# Substitutions in a minibinder against an actinomycete DUF3037 protein

The target is a DUF3037 domain-containing protein from Actinomycetes.

Target sequence: MTRDVYEYAVIRVVPKVERGELINAGVLLYCQPRDYLCARVGLDPVRLRALDPHADVDAVCRALEAYELACGERSGPLAGEPLGGRFRWLTAPRSTIVQTGPVHAGLTTDPDTELARLFDKLVRV

Starting binder sequence: SERERLEREFKRVFGSFSERDFERLLRLAEKYGAEEVLAVAELYSQQGKDSARKFADFLEERAERR

In silico complex, binder last:
Amino acid sequence: MTRDVYEYAVIRVVPKVERGELINAGVLLYCQPRDYLCARVGLDPVRLRALDPHADVDAVCRALEAYELACGERSGPLAGEPLGGRFRWLTAPRSTIVQTGPVHAGLTTDPDTELARLFDKLVRV
Amino acid sequence: SERERLEREFKRVFGSFSERDFERLLRLAEKYGAEEVLAVAELYSQQGKDSARKFADFLEERAERR
């Protein structure tokens, strides 16, 4: 099986950006050789409210779902550029409650399986 | 109605905007899909960019590259 280079970033929730405390809540993964871009998200609202008792859980969920949808769209407003450009736009540094962490690289024979593995390892508790 | 729903959603994301800019957003939503445009709007506004006008410019520029 051919191993292909992929890149990924964690999608994280930073309830109070100036404090720098965070919860991992998703992963997005780009694999150029497979023309693959996808995200998985999952929020633990108990952990979020432990960091910020006043957190707007619905707003956080909407932002997380926006990453999932923007990654997976094939005919939407971001589809006019190669998936690499979309990945870079999605992973651009932001000082927002929902944001990505740093981009990392790896090798895989199956990016969809790798996304599931990373989600289980980095997001699920 | 769908127009009323989109107006509420774009107001949630961008606050206020002109009727002209709202009509641009409606045309973009018809072209690309309402949920897809709203998702990008959500992420766009999080970059500290809360102008519906500039968001419509951003999407129209990308459409021209197609």

All structures and binding effects described here come from computation, and none has been measured.

## 1. L43M

Binder Leu43, in helix 3, rests against target Ala66, Tyr67 and Trp89. Replacing it with methionine is predicted to be severely damaging, and the starting sequence remains the working design. The variant cannot be placed reliably on the target. Methionine is also hydrophobic, so this site may depend on leucine's compact, branched shape.

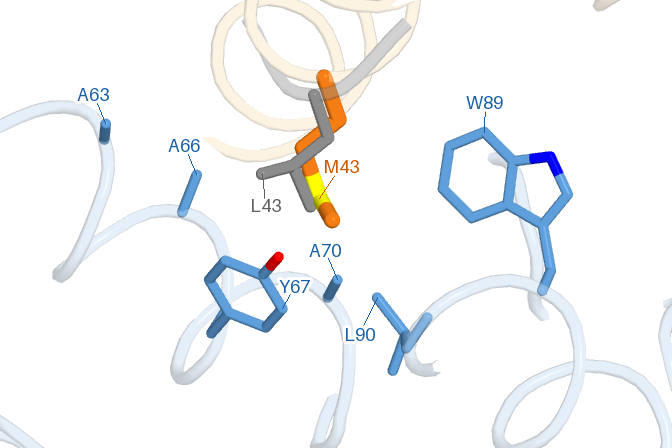
L43M beside target Ala66, Tyr67 and Trp89, with the old side chain in gray, the new one in orange and target residues in blue. Only one of the repeated predictions is pictured each time, with dashes for its possible hydrogen bonds; the description keeps to bonds found in a majority of the models.

## 2. Q46G

Further along helix 3, binder Gln46 contacts target Thr96. Its substitution by glycine is predicted to be tolerated, with no clear gain, and is not adopted. Gly46 only grazes target Arg94 and Thr96, suggesting that the glutamine side chain contributes little.

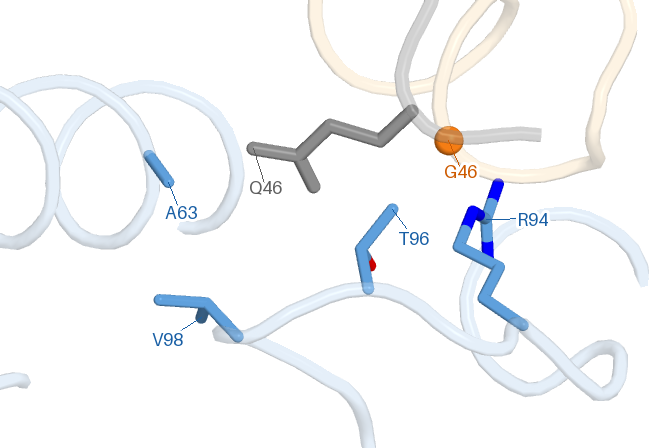
Q46G with target Arg94 and Thr96.

## 3. Y32W, R62M and R66Q

Binder Tyr32, in helix 2, lies against target Gly76 and Pro77. Binder Arg62, in helix 4, touches target Leu78 and forms a salt bridge with Glu81, while the binder's terminal Arg66 meets target Gly80 and hydrogen-bonds to the Gly76 backbone. Together the substitutions are predicted to leave binding about the same, and the working design stands.

Trp32 keeps the tyrosine's partners, Met62 lies along target Pro77, Leu78 and Glu81, and Gln66 hydrogen-bonds to Glu81 and the Pro77 backbone. These contacts may offset the lost salt bridge.

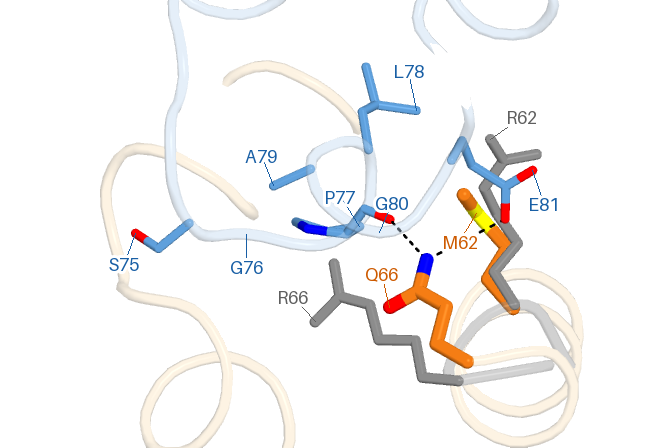
R66Q and R62M along the target loop from Ser75 to Glu81.

## 4. E36A

Binder Glu36, in helix 3, touches target Gly76. Alanine here is expected to reduce affinity and is set aside. Ala36 meets target Pro77 instead, binder Phe58 gains contact with target Leu78, and binder Glu42 loses target Ala66. The spread of changes suggests that the binder settles slightly differently.

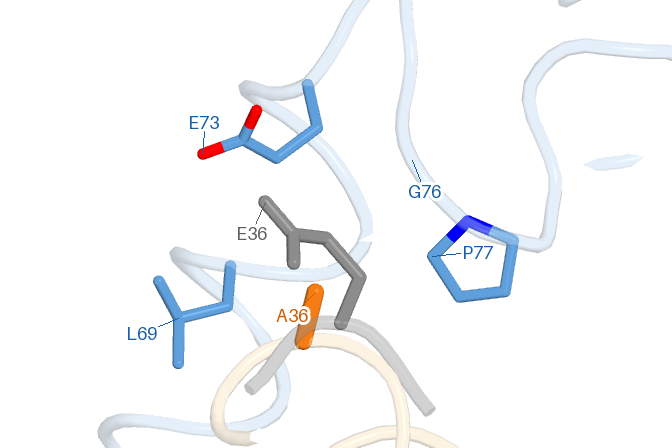
E36A near target Gly76 and Pro77.

## 5. R12M

Binder Arg12, in helix 1, sits against target Arg62 despite their shared positive charge. The change to methionine is computed to be strongly unfavorable, so arginine stays. Met12 makes no persistent target contact, and binder Glu42 loses target Ala63 and Ala66. Any relief from repulsion is apparently outweighed, perhaps because Arg12 helps position helix 3.

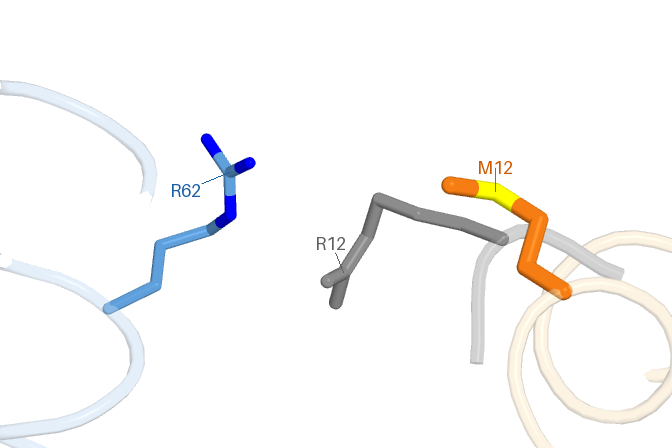
R12M opposite target Arg62.

## 6. E36T, A39K and Q46L

These positions all lie in binder helix 3, where Glu36 touches target Gly76, Ala39 meets Ala66 and Leu69, and Gln46 meets Thr96. The combination is predicted to impair binding greatly and is dropped. No dependable bound structure emerges. A long, charged lysine could crowd the nonpolar site occupied by Ala39, although its effect is not isolated.

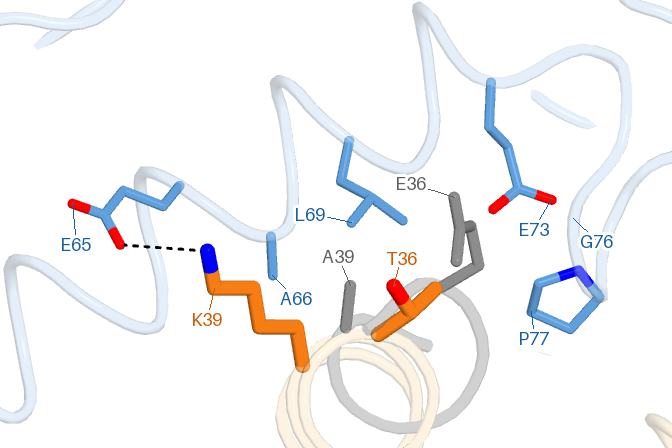
E36T and A39K with target Ala66, Leu69 and Gly76.

## 7. V37A, Q46R and R65Y

In binder helix 3, Val37 contacts target Pro77 and Gln46 contacts Thr96; in helix 4, Arg65 forms a salt bridge with target Glu81. A large loss of affinity is expected, leaving the working design unchanged. The binding mode is uncertain. Tyrosine cannot preserve the charge pair and alanine offers less nonpolar surface, but any of the substitutions could be responsible.

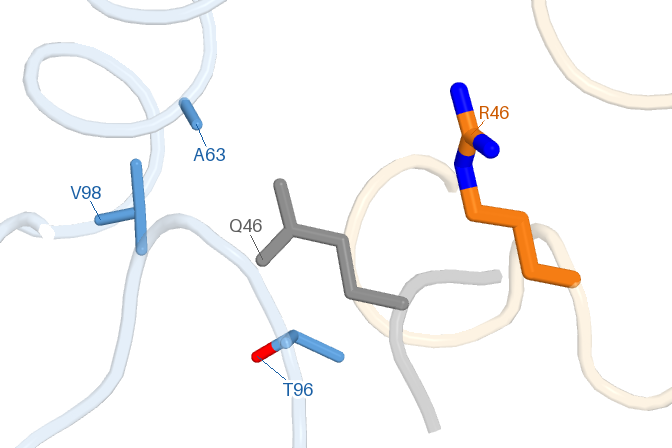
Q46R near target Thr96, with the variant laid onto the earlier design's pose.

## 8. R12E, V40I and L43F

Binder Arg12 adjoins target Arg62. In helix 3, Val40 nestles against target Pro77, Leu78 and Trp89, next to the Leu43 site at Ala66, Tyr67 and Trp89. This variant is predicted to be very harmful and is discarded. Its placement is unresolved. Enlarging neighboring hydrophobic residues may overfill the interface, and the loss of Arg12 may add to the cost.

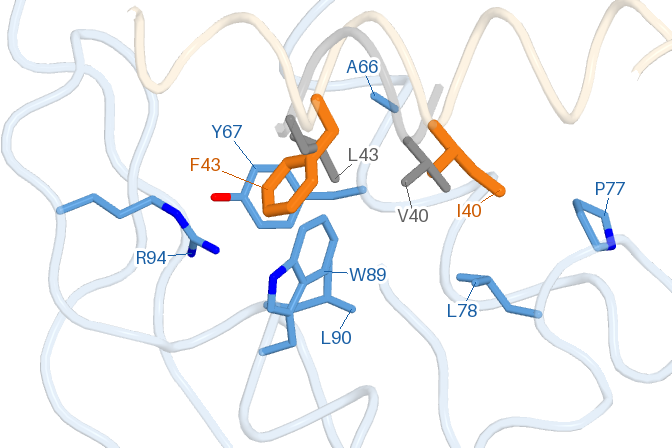
L43F and V40I among target Tyr67, Pro77, Leu78 and Trp89.

## 9. E36F, E42M and L43W

Along binder helix 3, Glu36 meets target Gly76, Glu42 meets Ala63 and Ala66, and Leu43 meets Ala66, Tyr67 and Trp89. Changing them together is computed to be highly unfavorable, and none is kept. The model yields no trustworthy complex. Tryptophan is a plausible culprit, given that position 43 does not accommodate even methionine.

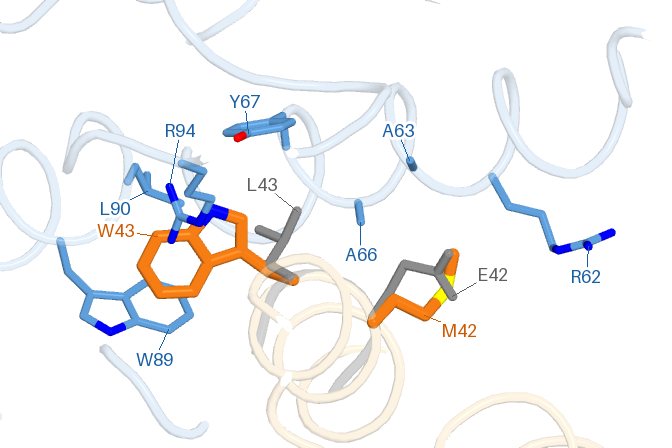
L43W and E42M near target Ala63, Ala66 and Trp89, with the variant laid onto the earlier design's pose.

## 10. R12T, Y32F and Q46N

Binder Arg12 (helix 1) contacts target Arg62, Tyr32 (helix 2) covers Gly76 and Pro77, and Gln46 (helix 3) reaches Thr96. The set is expected to reduce affinity sharply and is not retained. With no reliable docking geometry, the cause is unclear, although losing Arg12 is also costly in variant 5.

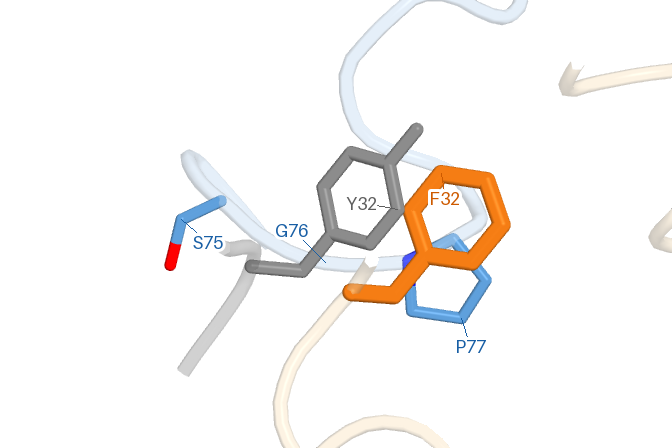
Y32F beside target Ser75, Gly76 and Pro77.

## 11. E42K

Binder Glu42, in helix 3, lies over target Ala63 and Ala66. Reversing its charge is predicted to be severely damaging, so the working design keeps glutamate. The variant finds no well-defined position on the target. Repulsion between the lysine and nearby target Arg62 is a possible explanation.

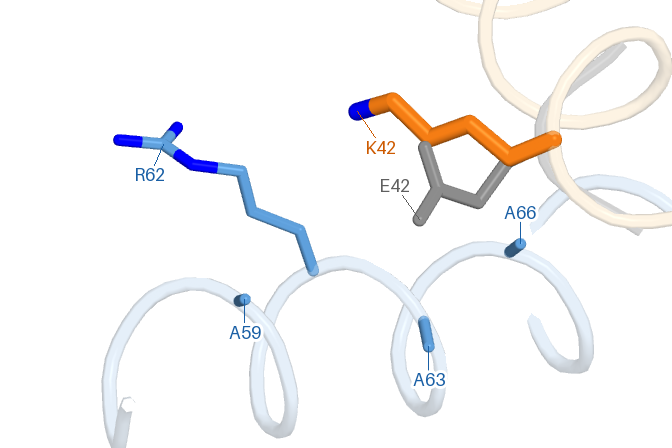
E42K with target Arg62, Ala63 and Ala66.

## 12. L43F, R62Y and R66K

Binder Leu43 occupies the site formed by target Ala66, Tyr67 and Trp89. Near the binder's C-terminus, Arg62 engages target Leu78 and Glu81, and Arg66 engages Gly76 and Gly80. These substitutions are predicted to impair binding markedly and are rejected. The bound arrangement is again uncertain. The result fits a poor tolerance for replacing Leu43, without excluding effects from the other changes.

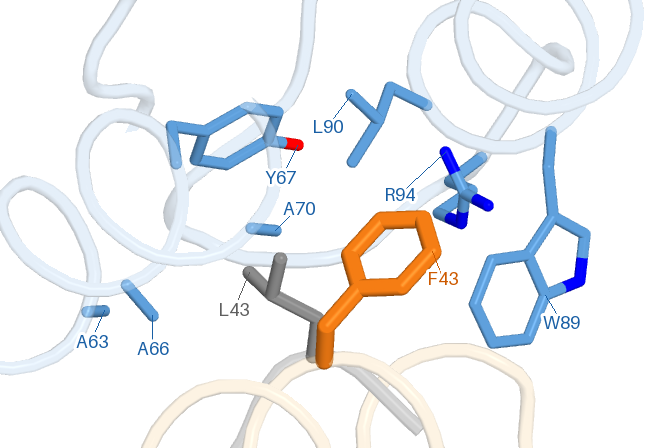
L43F facing target Ala66, Tyr67 and Trp89.

## 13. E36R

Binder Glu36, the helix 3 residue beside target Gly76, becomes arginine. The substitution is computed to be unfavorable and is not carried forward. Arg36 touches target Pro77, binder Phe58 gains target Leu78, and binder Glu42 loses target Ala63 and Ala66. The resemblance to E36A suggests that, in this background, losing glutamate matters more than what replaces it.

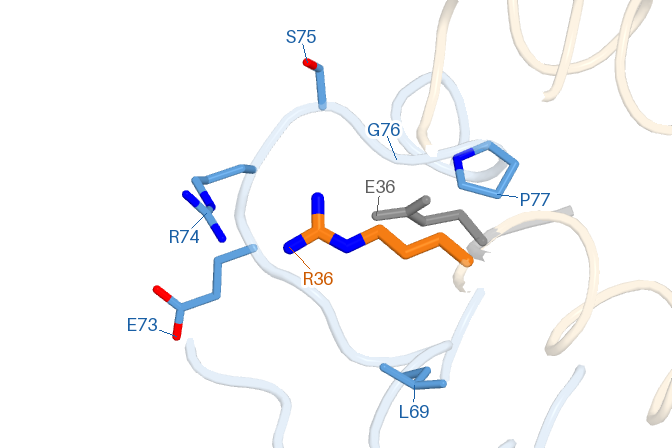
E36R near target Glu73, Gly76 and Pro77.

## 14. E42I, Q46G and R62Q

In binder helix 3, Glu42 contacts target Ala63 and Ala66, and Gln46 contacts Thr96. Binder Arg62, in helix 4, touches target Leu78 and pairs with Glu81. The combination is predicted to improve binding and becomes the working design.

Ile42 covers target Arg62 as well as Ala63 and Ala66, while Gly46 and Gln62 make only glancing contacts. The backbone of binder Leu43 now hydrogen-bonds to target Arg94, and binder Gln47 to target Trp89. Binder Glu36 shifts from target Gly76 to Pro77, which binder Val37 leaves. Isoleucine plausibly suits the alanine patch and glycine may allow a closer approach, but Q46G alone is neutral and the gain cannot be assigned to one substitution.

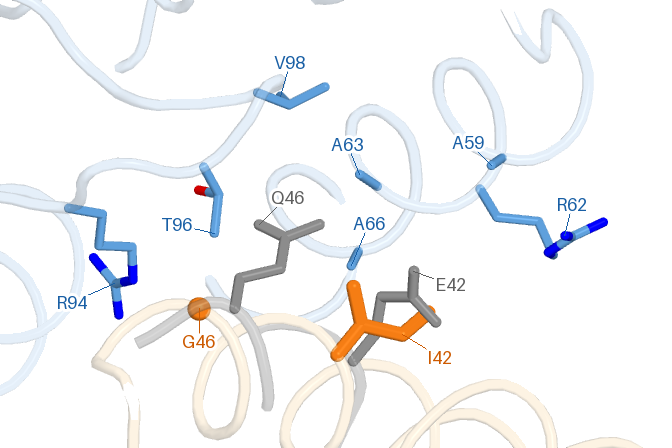
E42I and Q46G with target Arg62, Ala63, Ala66, Arg94 and Thr96.

## 15. Y32W

Binder Tyr32, in helix 2, still lies against target Gly76 and Pro77. Tryptophan is expected to enhance affinity here and joins the working design. Trp32 has the same partners, while binder Leu59 loses contact with target Pro77. The broader ring probably covers the glycine-proline segment better. In variant 3, the accompanying substitutions or the different background may have masked this benefit.

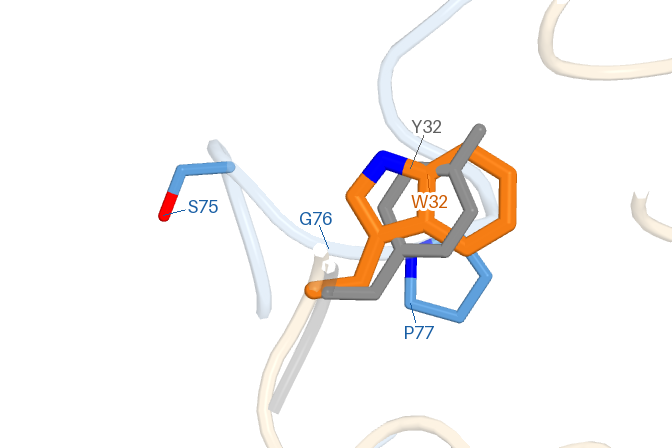
Y32W against target Gly76 and Pro77.

## 16. R27E, E36A and R66Q

Binder Arg27, in helix 2, has no lasting target contact, Glu36 in helix 3 now touches target Pro77, and the terminal Arg66 only brushes target Gly80. This set is predicted to be advantageous and is adopted.

Glu27 remains away from the interface, and Ala36 keeps the Pro77 contact. Gln66 rests on target Gly80 and hydrogen-bonds to the backbone of Gly76 and Pro77. These bonds are a plausible source of the gain, though no variant isolates them. E36A, unfavorable alone earlier, may be easier to accept now that position 36 already faces Pro77.

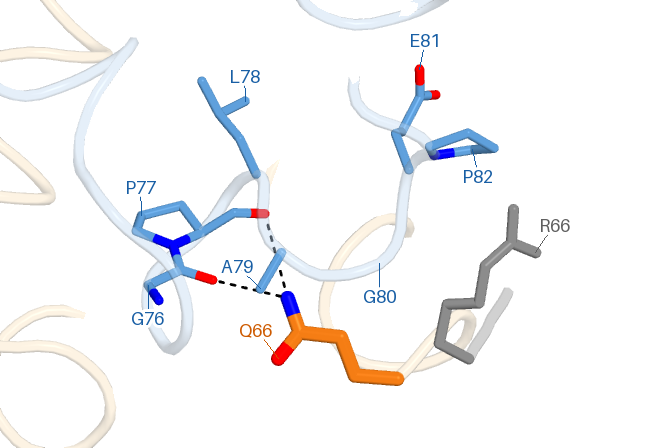
R66Q beside target Gly76, Pro77 and Gly80.

## The final design and what the target favors

Variant 16 is the best design overall, with a confidently modelled interface and much better predicted binding than the start. It carries R27E, Y32W, E36A, E42I, Q46G, R62Q and R66Q.

Final binder sequence: SERERLEREFKRVFGSFSERDFERLLELAEKWGAEAVLAVAILYSGQGKDSARKFADFLEEQAERQ

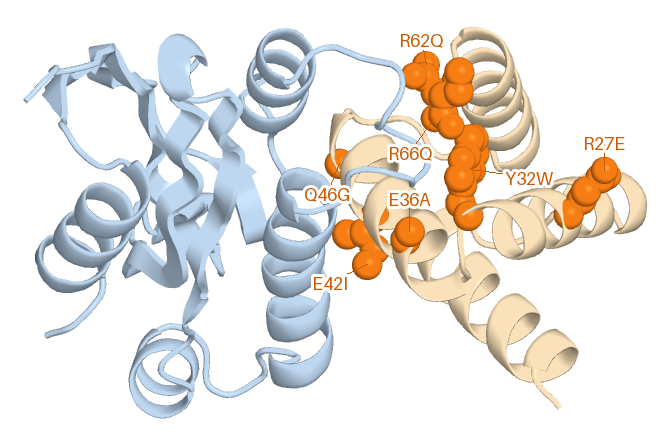
The final complex, with the target in pale blue, the binder in pale orange and side chains that differ from the start as orange spheres.

The predictions favor a closely fitted nonpolar face on binder helix 3. Leu43 sits against target Ala66, Tyr67 and Trp89, supported by small Ala39 over Ala66 and Leu69, Val40 against Pro77 and Leu78, and Ile42 over Arg62, Ala63 and Ala66. Beside this face, binder position 46 needs no side chain, and Gln47 supplies a hydrogen bond to target Trp89.

At the target's Gly76 to Glu81 loop, the predictions favor a broad aromatic ring at binder position 32, where tryptophan also hydrogen-bonds to the Gly76 backbone in the final model. Binder Gln66 provides an amide for the loop backbone, and Arg65 retains its salt bridge with target Glu81, whereas the salt bridge from binder position 62 appears dispensable.

The predictions argue against replacing binder Leu43 with methionine or an aromatic residue, placing lysine at position 42, or removing Arg12, despite its like-charged neighbor on the target. Binder position 36 appears to depend on context and is best reassessed whenever the surrounding interface changes.